Refining a minibinder against a DUF4258 domain-containing protein

How does a small helical protein hold on to a surface that is charged in some places and oily in others? The site on this target, a DUF4258 domain-containing protein from Betaproteobacteria, combines a helical region rich in arginine and lysine with strands and loops that mix nonpolar and acidic side chains. A binder has to cover the nonpolar parts without stranding the charges, since taking a charged group out of water is costly unless it finds a partner.

The target sequence is: MAQIPIPFQLSGPMALRLIREIAQDSSRVIVTTHARKRMRERRISLPQVLNCLVKGQIAEGPAQDVHGNWVCTLRWRDAGDFLRVAVALKHDVTTGHKVIVITVMYED

The starting design, an 84-residue minibinder, is: RSRARKLTRRERRRFRRIARRHVRRLLRRQYGGASDATIDAMTTDTMARLSVSIRHLLSVDAAGGLSDAQIQRELLDYLDDAVQ

The two are predicted to dock like this:
Amino acid sequence: MAQIPIPFQLSGPMALRLIREIAQDSSRVIVTTHARKRMRERRISLPQVLNCLVKGQIAEGPAQDVHGNWVCTLRWRDAGDFLRVAVALKHDVTTGHKVIVITVMYED
Amino acid sequence: RSRARKLTRRERRRFRRIARRHVRRLLRRQYGGASDATIDAMTTDTMARLSVSIRHLLSVDAAGGLSDAQIQRELLDYLDDAVQ
């Protein structure tokens, strides 16, 4: 049996740094079918989502699920309203890290 | 009228129960030949896999001022996509 590696620990600042790095390349940002529906309904554009990923702050998490994926929510003030974007960080040894957009919403 | 809020532990637990029932329903439809025990095991695994994502989705929707009914509809739509 191969040696079991020490699990990667992900702090808020580290998660933010990784998300910002990944979001510089929009091909590494994957929008789920659910999130795309929410973007249409709520009139949130992909550039607005990417701005939240690049410029935002951690609002909740990061928290790890039982399969090792990290989930957090970012928050960014877009012209006076705060945009919230929930994301999962996925790692693929072949293609590198991706950011999966779970849902998006302006704060009320 | 909607207003931004944080869900209570009781409200989150209620939505998780709603989510579990819906996941079970989706899996039963998809794997109609499987035993109840198999479906229950698959449901437990699926809920464990999605639990943190569900928590964040619920929190985002609540901060957006959605009502309980709206949050439920969003949750079920998310599950329809995530389980398929």

All structures and outcomes here are computed, and none of these binders has been made or measured. In the starting model, the binder's second helix lies across the target's strands, while its third helix faces the target's helical region around His34. Every mutation is in the binder, and each trial is built on the best design so far and compared with it.

Trial 1, Gly64Ile/Leu66Gln, gives a large predicted loss. Binder Gly64, in the second helix, originally grazes the target's tail from Met105 to Asp108, and Leu66, in the following loop, rests against target Met105. The variant cannot be placed reliably on the target, so its contacts are unknown. Isoleucine may crowd a tight spot, or polar glutamine may be a poor partner for methionine, but the paired mutations cannot be judged separately.

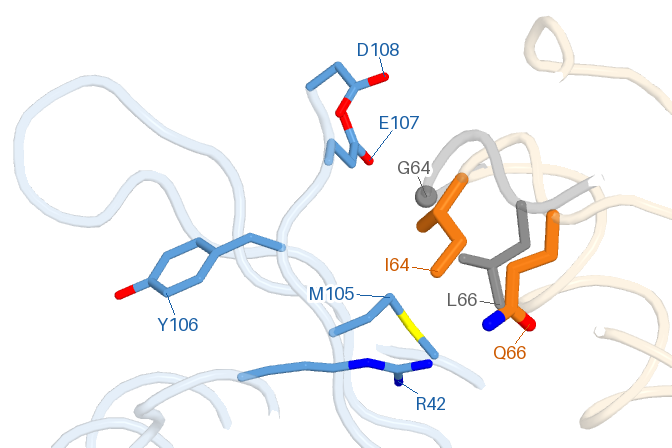
Gly64Ile/Leu66Gln near target Arg42 and Met105 to Asp108, with old side chains in gray, new ones in orange and target residues in blue. The close-ups each come from a single predicted structure, whose polar contacts are dashed; only those that persist from model to model count as bonds in the text.

Trial 2, Glu74Arg, is predicted to diminish binding sharply. Glu74, in the binder's third helix, forms salt bridges with target Arg38 and Arg42, although it also lies near the like charge of target Glu41. With arginine there, no dependable model of the complex emerges. Reversing the charge probably turns attraction to the target's arginines into repulsion. The starting design is kept.

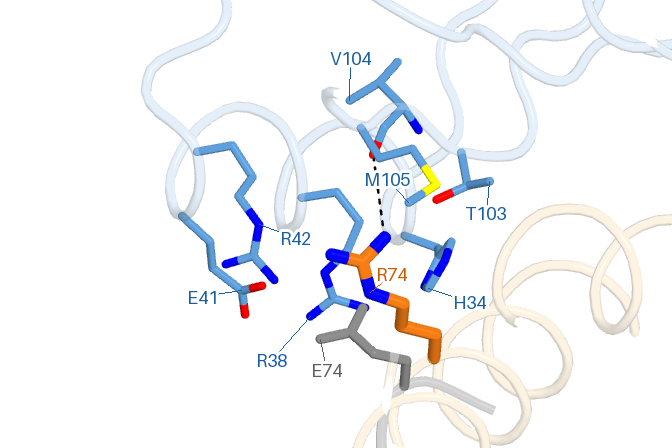
Glu74Arg with target His34, Arg38, Glu41, Arg42 and Thr103 to Met105.

Trial 3, Leu57Pro/Tyr78Arg, is strongly disfavored by the calculation. Leu57 in the binder's second helix contacts target His34 and Thr103. Tyr78 in the third lies against target His34 and Ile102, and shares a backbone hydrogen bond with His34. The variant's position on the target is uncertain. Proline tends to break helices, and arginine brings positive charge toward an already basic region, so either could be responsible.

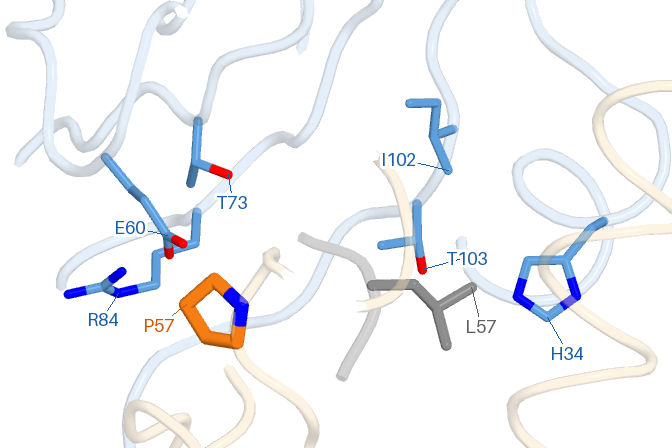
Leu57Pro near target His34, Thr73, Ile102 and Thr103, with the variant overlaid on the earlier design's pose.

Trial 4, Gln30Arg/Ala48Gly, gives a predicted gain. Position 30, in the binder's first helix, has no lasting contact with the target as either glutamine or arginine. Ala48, in the second helix, sits against target Val66, which glycine only brushes. These contacts do not explain the improvement, and neither mutation can take the credit alone. Both are carried forward in the new best design so far.

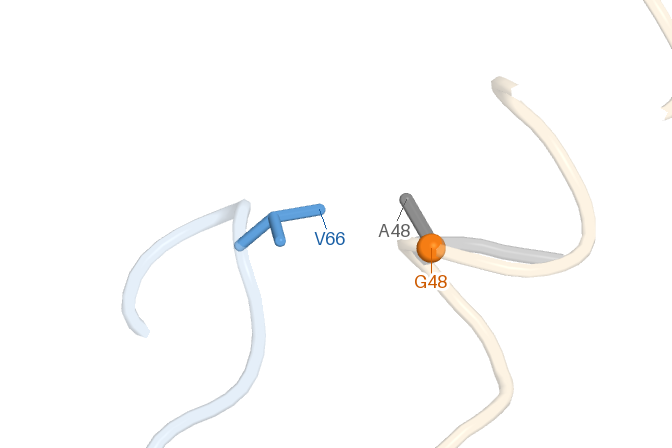
Ala48Gly beside target Val66.

Trial 5, Arg3Tyr/Glu74Ala, yields a much poorer predicted binder. Arg3, in the binder's N-terminal loop, has a backbone hydrogen bond with target Asp108, and Glu74 pairs with target Arg38 and Arg42. The variant has no trustworthy binding arrangement. Alanine cannot form salt bridges, which makes it a plausible cause, though the tyrosine may contribute too.

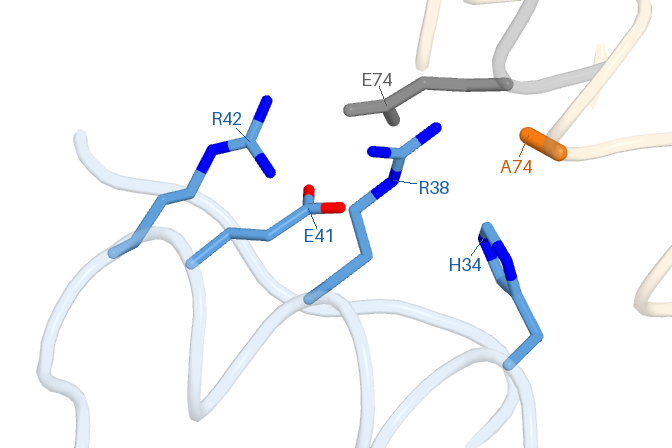
Glu74Ala with target His34, Arg38, Glu41 and Arg42.

Trial 6, Leu66Phe, is predicted to diminish binding. Like the leucine it replaces in the binder's loop, phenylalanine contacts target Met105, and it also reaches target Arg42. The added contact evidently does not pay. One possibility is that the larger, flat ring fits less comfortably beside a charged side chain that already has a partner. Leucine stays.

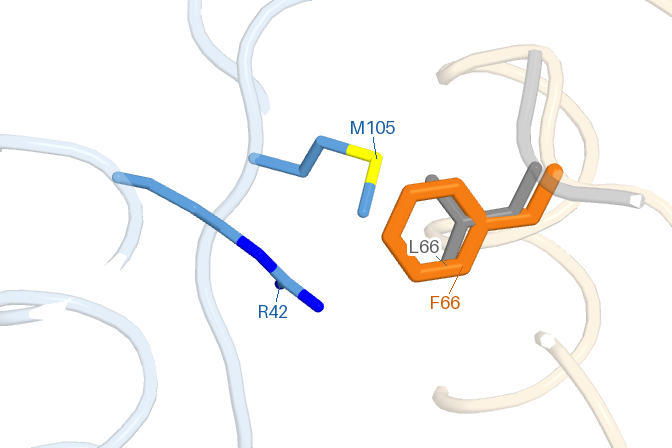
Leu66Phe with target Arg42 and Met105.

Trial 7, Glu74Ile, brings a large predicted loss. Isoleucine offers nonpolar bulk in place of the binder's salt bridges with target Arg38 and Arg42, and the complex can no longer be modelled with confidence. This single mutation adds no positive charge, so repulsion cannot be the whole story at position 74. Together with the arginine and alanine variants, it suggests that the negative charge itself is needed.

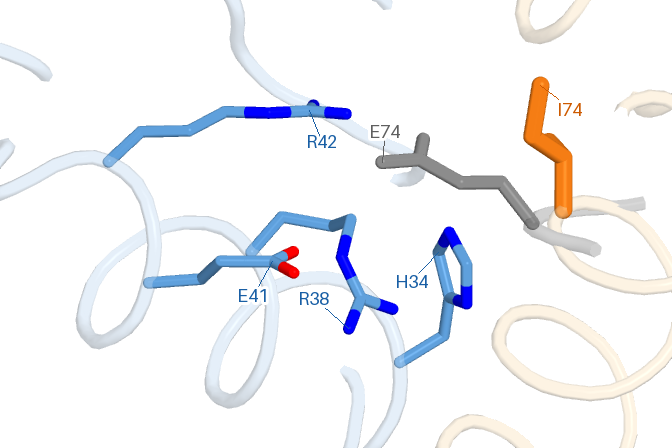
Glu74Ile near target His34, Arg38, Glu41 and Arg42, with the variant overlaid on the earlier design's pose.

Trial 8, Glu74Asp, is predicted to boost binding. Aspartate is shorter than glutamate by a methylene group but keeps the salt bridges with target Arg38 and Arg42. It gives up some packing against Arg38, gains a hydrogen bond to target His34, and is no longer close to target Glu41. The shorter side chain seems to hold the same charge in a better place. Elsewhere, binder Ala4 loses contact with target Asp108, and binder Asp81 loses its hydrogen bond to the backbone of target His34. Asp74 joins Arg30 and Gly48 in the best design so far.

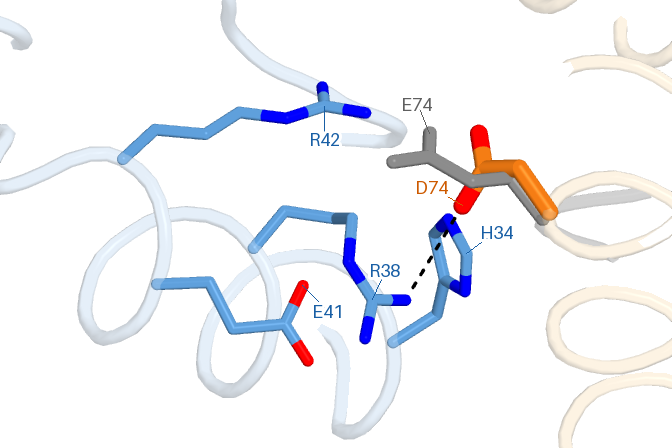
Glu74Asp with target His34, Arg38, Glu41 and Arg42.

Trial 9, Val52Leu/Asp61Thr, leaves predicted binding about the same. Both positions are in the binder's second helix. Val52 meets target Ala63, Asp65 and Val71, and leucine extends this contact to Gln64. Asp61 has a salt bridge with target Arg42 in the current model, whereas threonine only skims Arg42 and Met105. Binder Ser53 also gains contact with target Ile102, while binder Asp74 loses its hydrogen bond to target His34. The effects may cancel or may all be small, and neither mutation is kept.

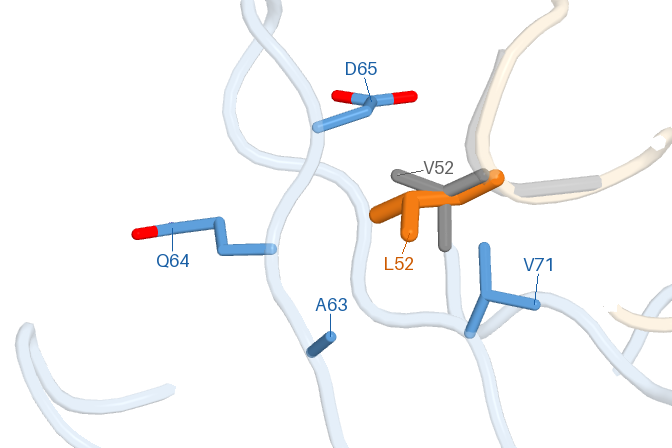
Val52Leu with target Ala63, Gln64, Asp65 and Val71.

Trial 10, Tyr78Phe, makes no appreciable predicted difference. Phenylalanine preserves the binder's contact and backbone hydrogen bond with target His34. It also touches target Ile102, which the tyrosine no longer does in the best design so far. The hydroxyl therefore appears dispensable, as one would expect when the hydrogen bond involves the backbone. With nothing gained, tyrosine remains.

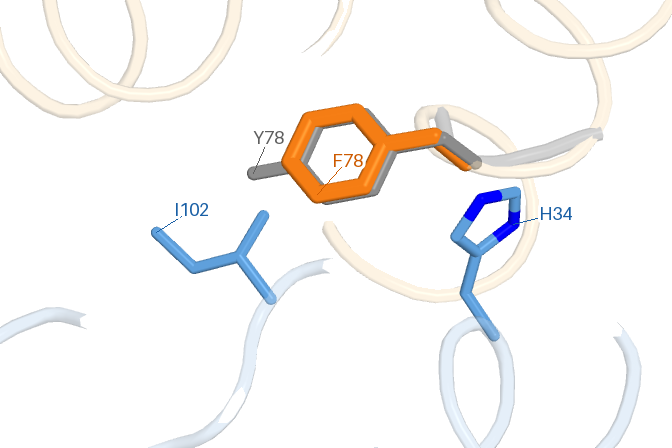
Tyr78Phe with target His34 and Ile102.

Trial 11, Asp81Ile, produces a poorer predicted binder. Asp81, near the end of the binder's third helix, by now contacts only target Thr33, and isoleucine touches both Thr33 and His34. However, binder Asp77 stops lying against target His34, and binder Tyr78 loses its backbone hydrogen bond with that residue. The branched side chain may disturb how the helix settles around the histidine, and it also removes a negative charge near the target's basic patch.

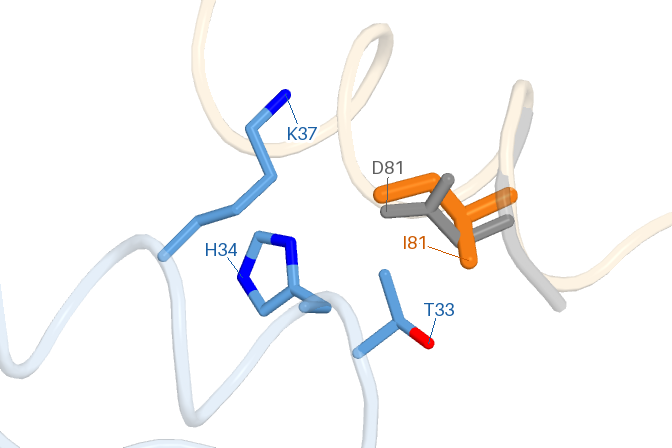
Asp81Ile with target Thr33, His34 and Lys37.

Trial 12, Ser2Glu/Val52Ala, comes out roughly even in the calculation. Ser2, at the binder's N-terminus, has only a glancing contact with target Asp108, and glutamate makes no steady contact at all. Alanine at binder position 52 still meets target Val71 but no longer reaches Ala63 or Asp65. Those outer contacts seem to matter little, unless the other mutation masks their loss. The pair is not adopted.

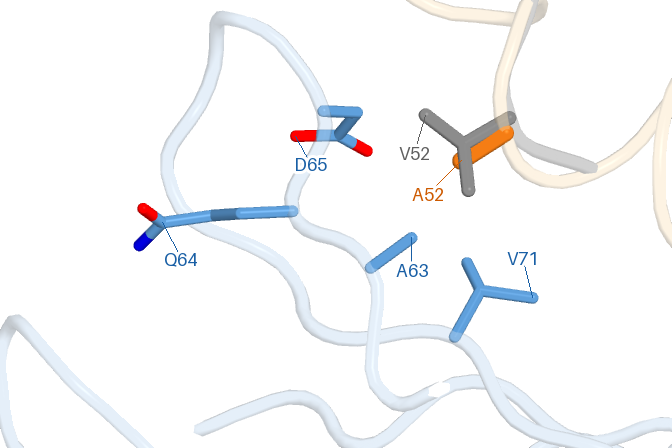
Val52Ala with target Ala63, Gln64, Asp65 and Val71.

Trial 13, Ser59Gly, has a neutral predicted effect. Ser59, in the binder's second helix, hydrogen-bonds to target Glu60, while glycine has no persistent contact. Binder Ala4 picks up a backbone hydrogen bond with target Asp108. The serine's bond may be worth little because water can replace it and because binder Arg55 also pairs with target Glu60. Serine is retained.

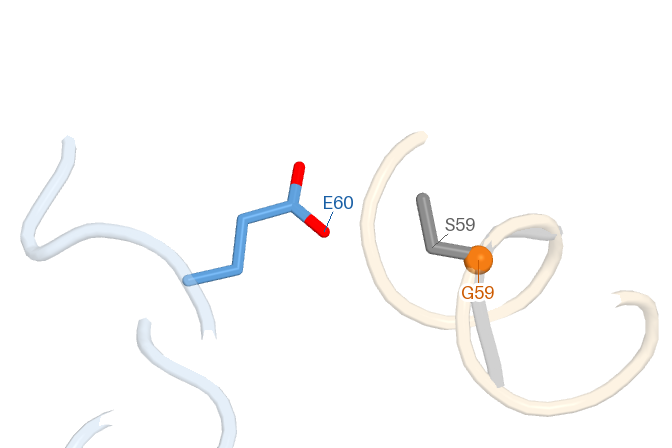
Ser59Gly beside target Glu60.

Trial 14, His56Ile, is disfavored by the calculation. His56, in the binder's second helix, lies on target Glu60, Val71 and Cys72 and hydrogen-bonds to Thr73. Isoleucine keeps only the Glu60 and Val71 contacts. Binder Ala4 gains contact with target Asp108, but binder Val60 leaves target Arg84, and binder Tyr78 loses its backbone bond with target His34. A flat ring with a polar edge probably suits this partly polar strand surface better than a branched hydrocarbon, and may help position the neighboring contacts.

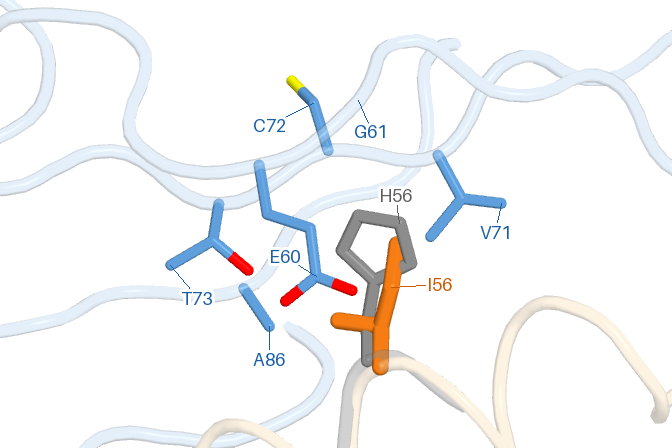
His56Ile with target Glu60, Gly61, Val71, Cys72, Thr73 and Ala86.

Trial 15, Val52Thr, shows neither a predicted gain nor a loss. Threonine has nearly the shape of valine and meets the same target residues, Ala63, Asp65 and Val71. Binder Asp81 regains its hydrogen bond to the backbone of target His34, without evident benefit. Together with the leucine and alanine variants, this suggests that position 52 tolerates some variation in size and polarity. Valine stays.

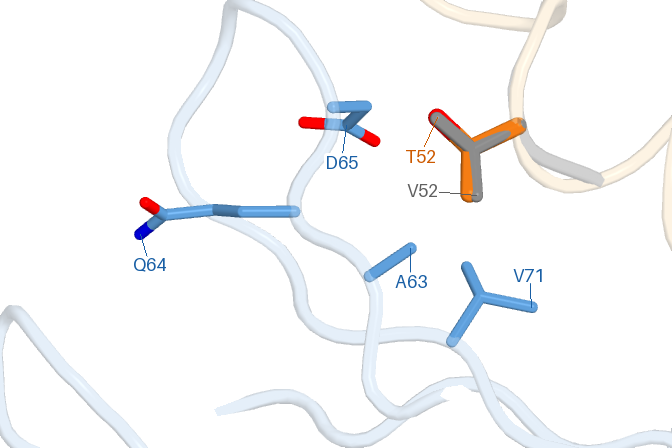
Val52Thr with target Ala63, Gln64, Asp65 and Val71.

Trial 16, Asp45Asn, leaves the prediction essentially unchanged. Asp45, early in the binder's second helix, just brushes target His67, and asparagine has no stable contact. Removing a negative charge seems to cost little at this edge, where there is no salt bridge to lose. The mutation is not kept.

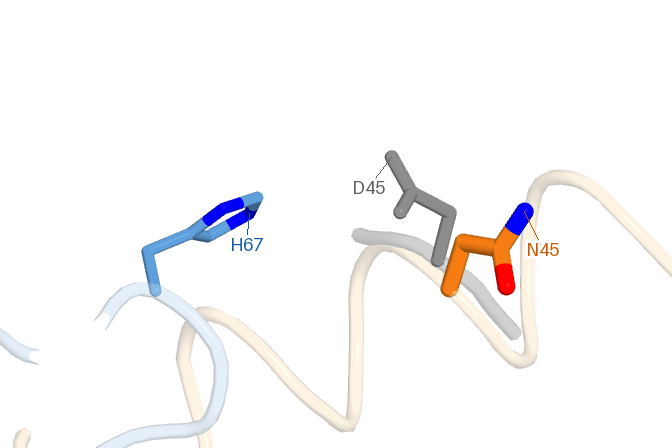
Asp45Asn near target His67.

Trial 17, Arg49Lys, gives an about equally good predicted binder. Both side chains extend from the binder's second helix to rest against target His67, and the hydrogen bond from binder Asp81 to the backbone of target His34 reappears. Either long, positively charged side chain seems adequate against this loop, so the best design so far is unchanged.

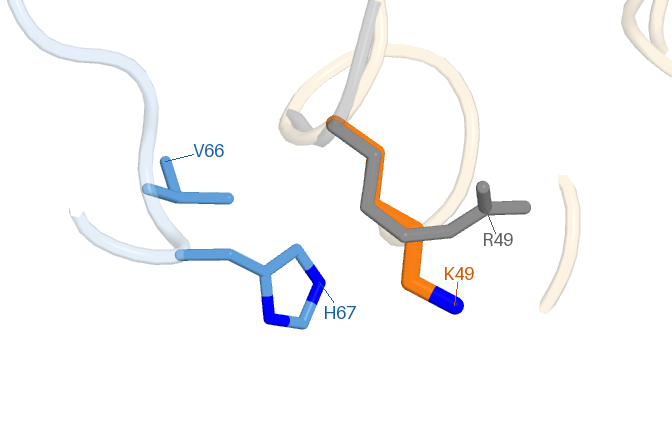
Arg49Lys with target Val66 and His67.

The overall best design is the one from trial 8, carrying Gln30Arg/Ala48Gly/Glu74Asp. It is a far better predicted binder than the starting design, and its interface is modelled with confidence.

Its sequence is: RSRARKLTRRERRRFRRIARRHVRRLLRRRYGGASDATIDAMTTDTMGRLSVSIRHLLSVDAAGGLSDAQIQRDLLDYLDDAVQ

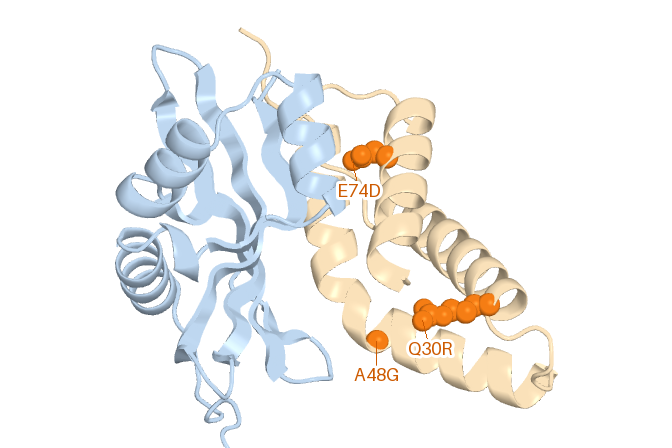
The final complex, with the target in pale blue, the binder in pale orange and the side chains that differ from the start as orange spheres.

Above all, the predictions favor an acidic side chain at binder position 74, facing target Arg38 and Arg42, with aspartate preferred to glutamate. Binder Asp77 and Asp61 add salt bridges to the same basic region, though neither is tested alone. Around target His34, the models accept either tyrosine or phenylalanine at binder position 78 and prefer aspartate to isoleucine at 81.

Across the strands, the predictions favor histidine at binder position 56, where it combines packing with a hydrogen bond to target Thr73, and leucine at 66 against target Met105. Binder Leu57 and Val60 supply further nonpolar contact around target Thr103, although their individual worth is not established. Binder positions 45, 49, 52 and 59 tolerate the substitutions tried, and Arg30 and Gly48 are favored only as a pair, for reasons the contacts do not reveal.

The calculations argue against a positive or nonpolar residue at binder position 74, isoleucine at 56 or 81, phenylalanine at 66, and the combinations Gly64Ile/Leu66Gln and Leu57Pro/Tyr78Arg. On this target, they favor well-placed charges and hydrogen bonds over added nonpolar bulk.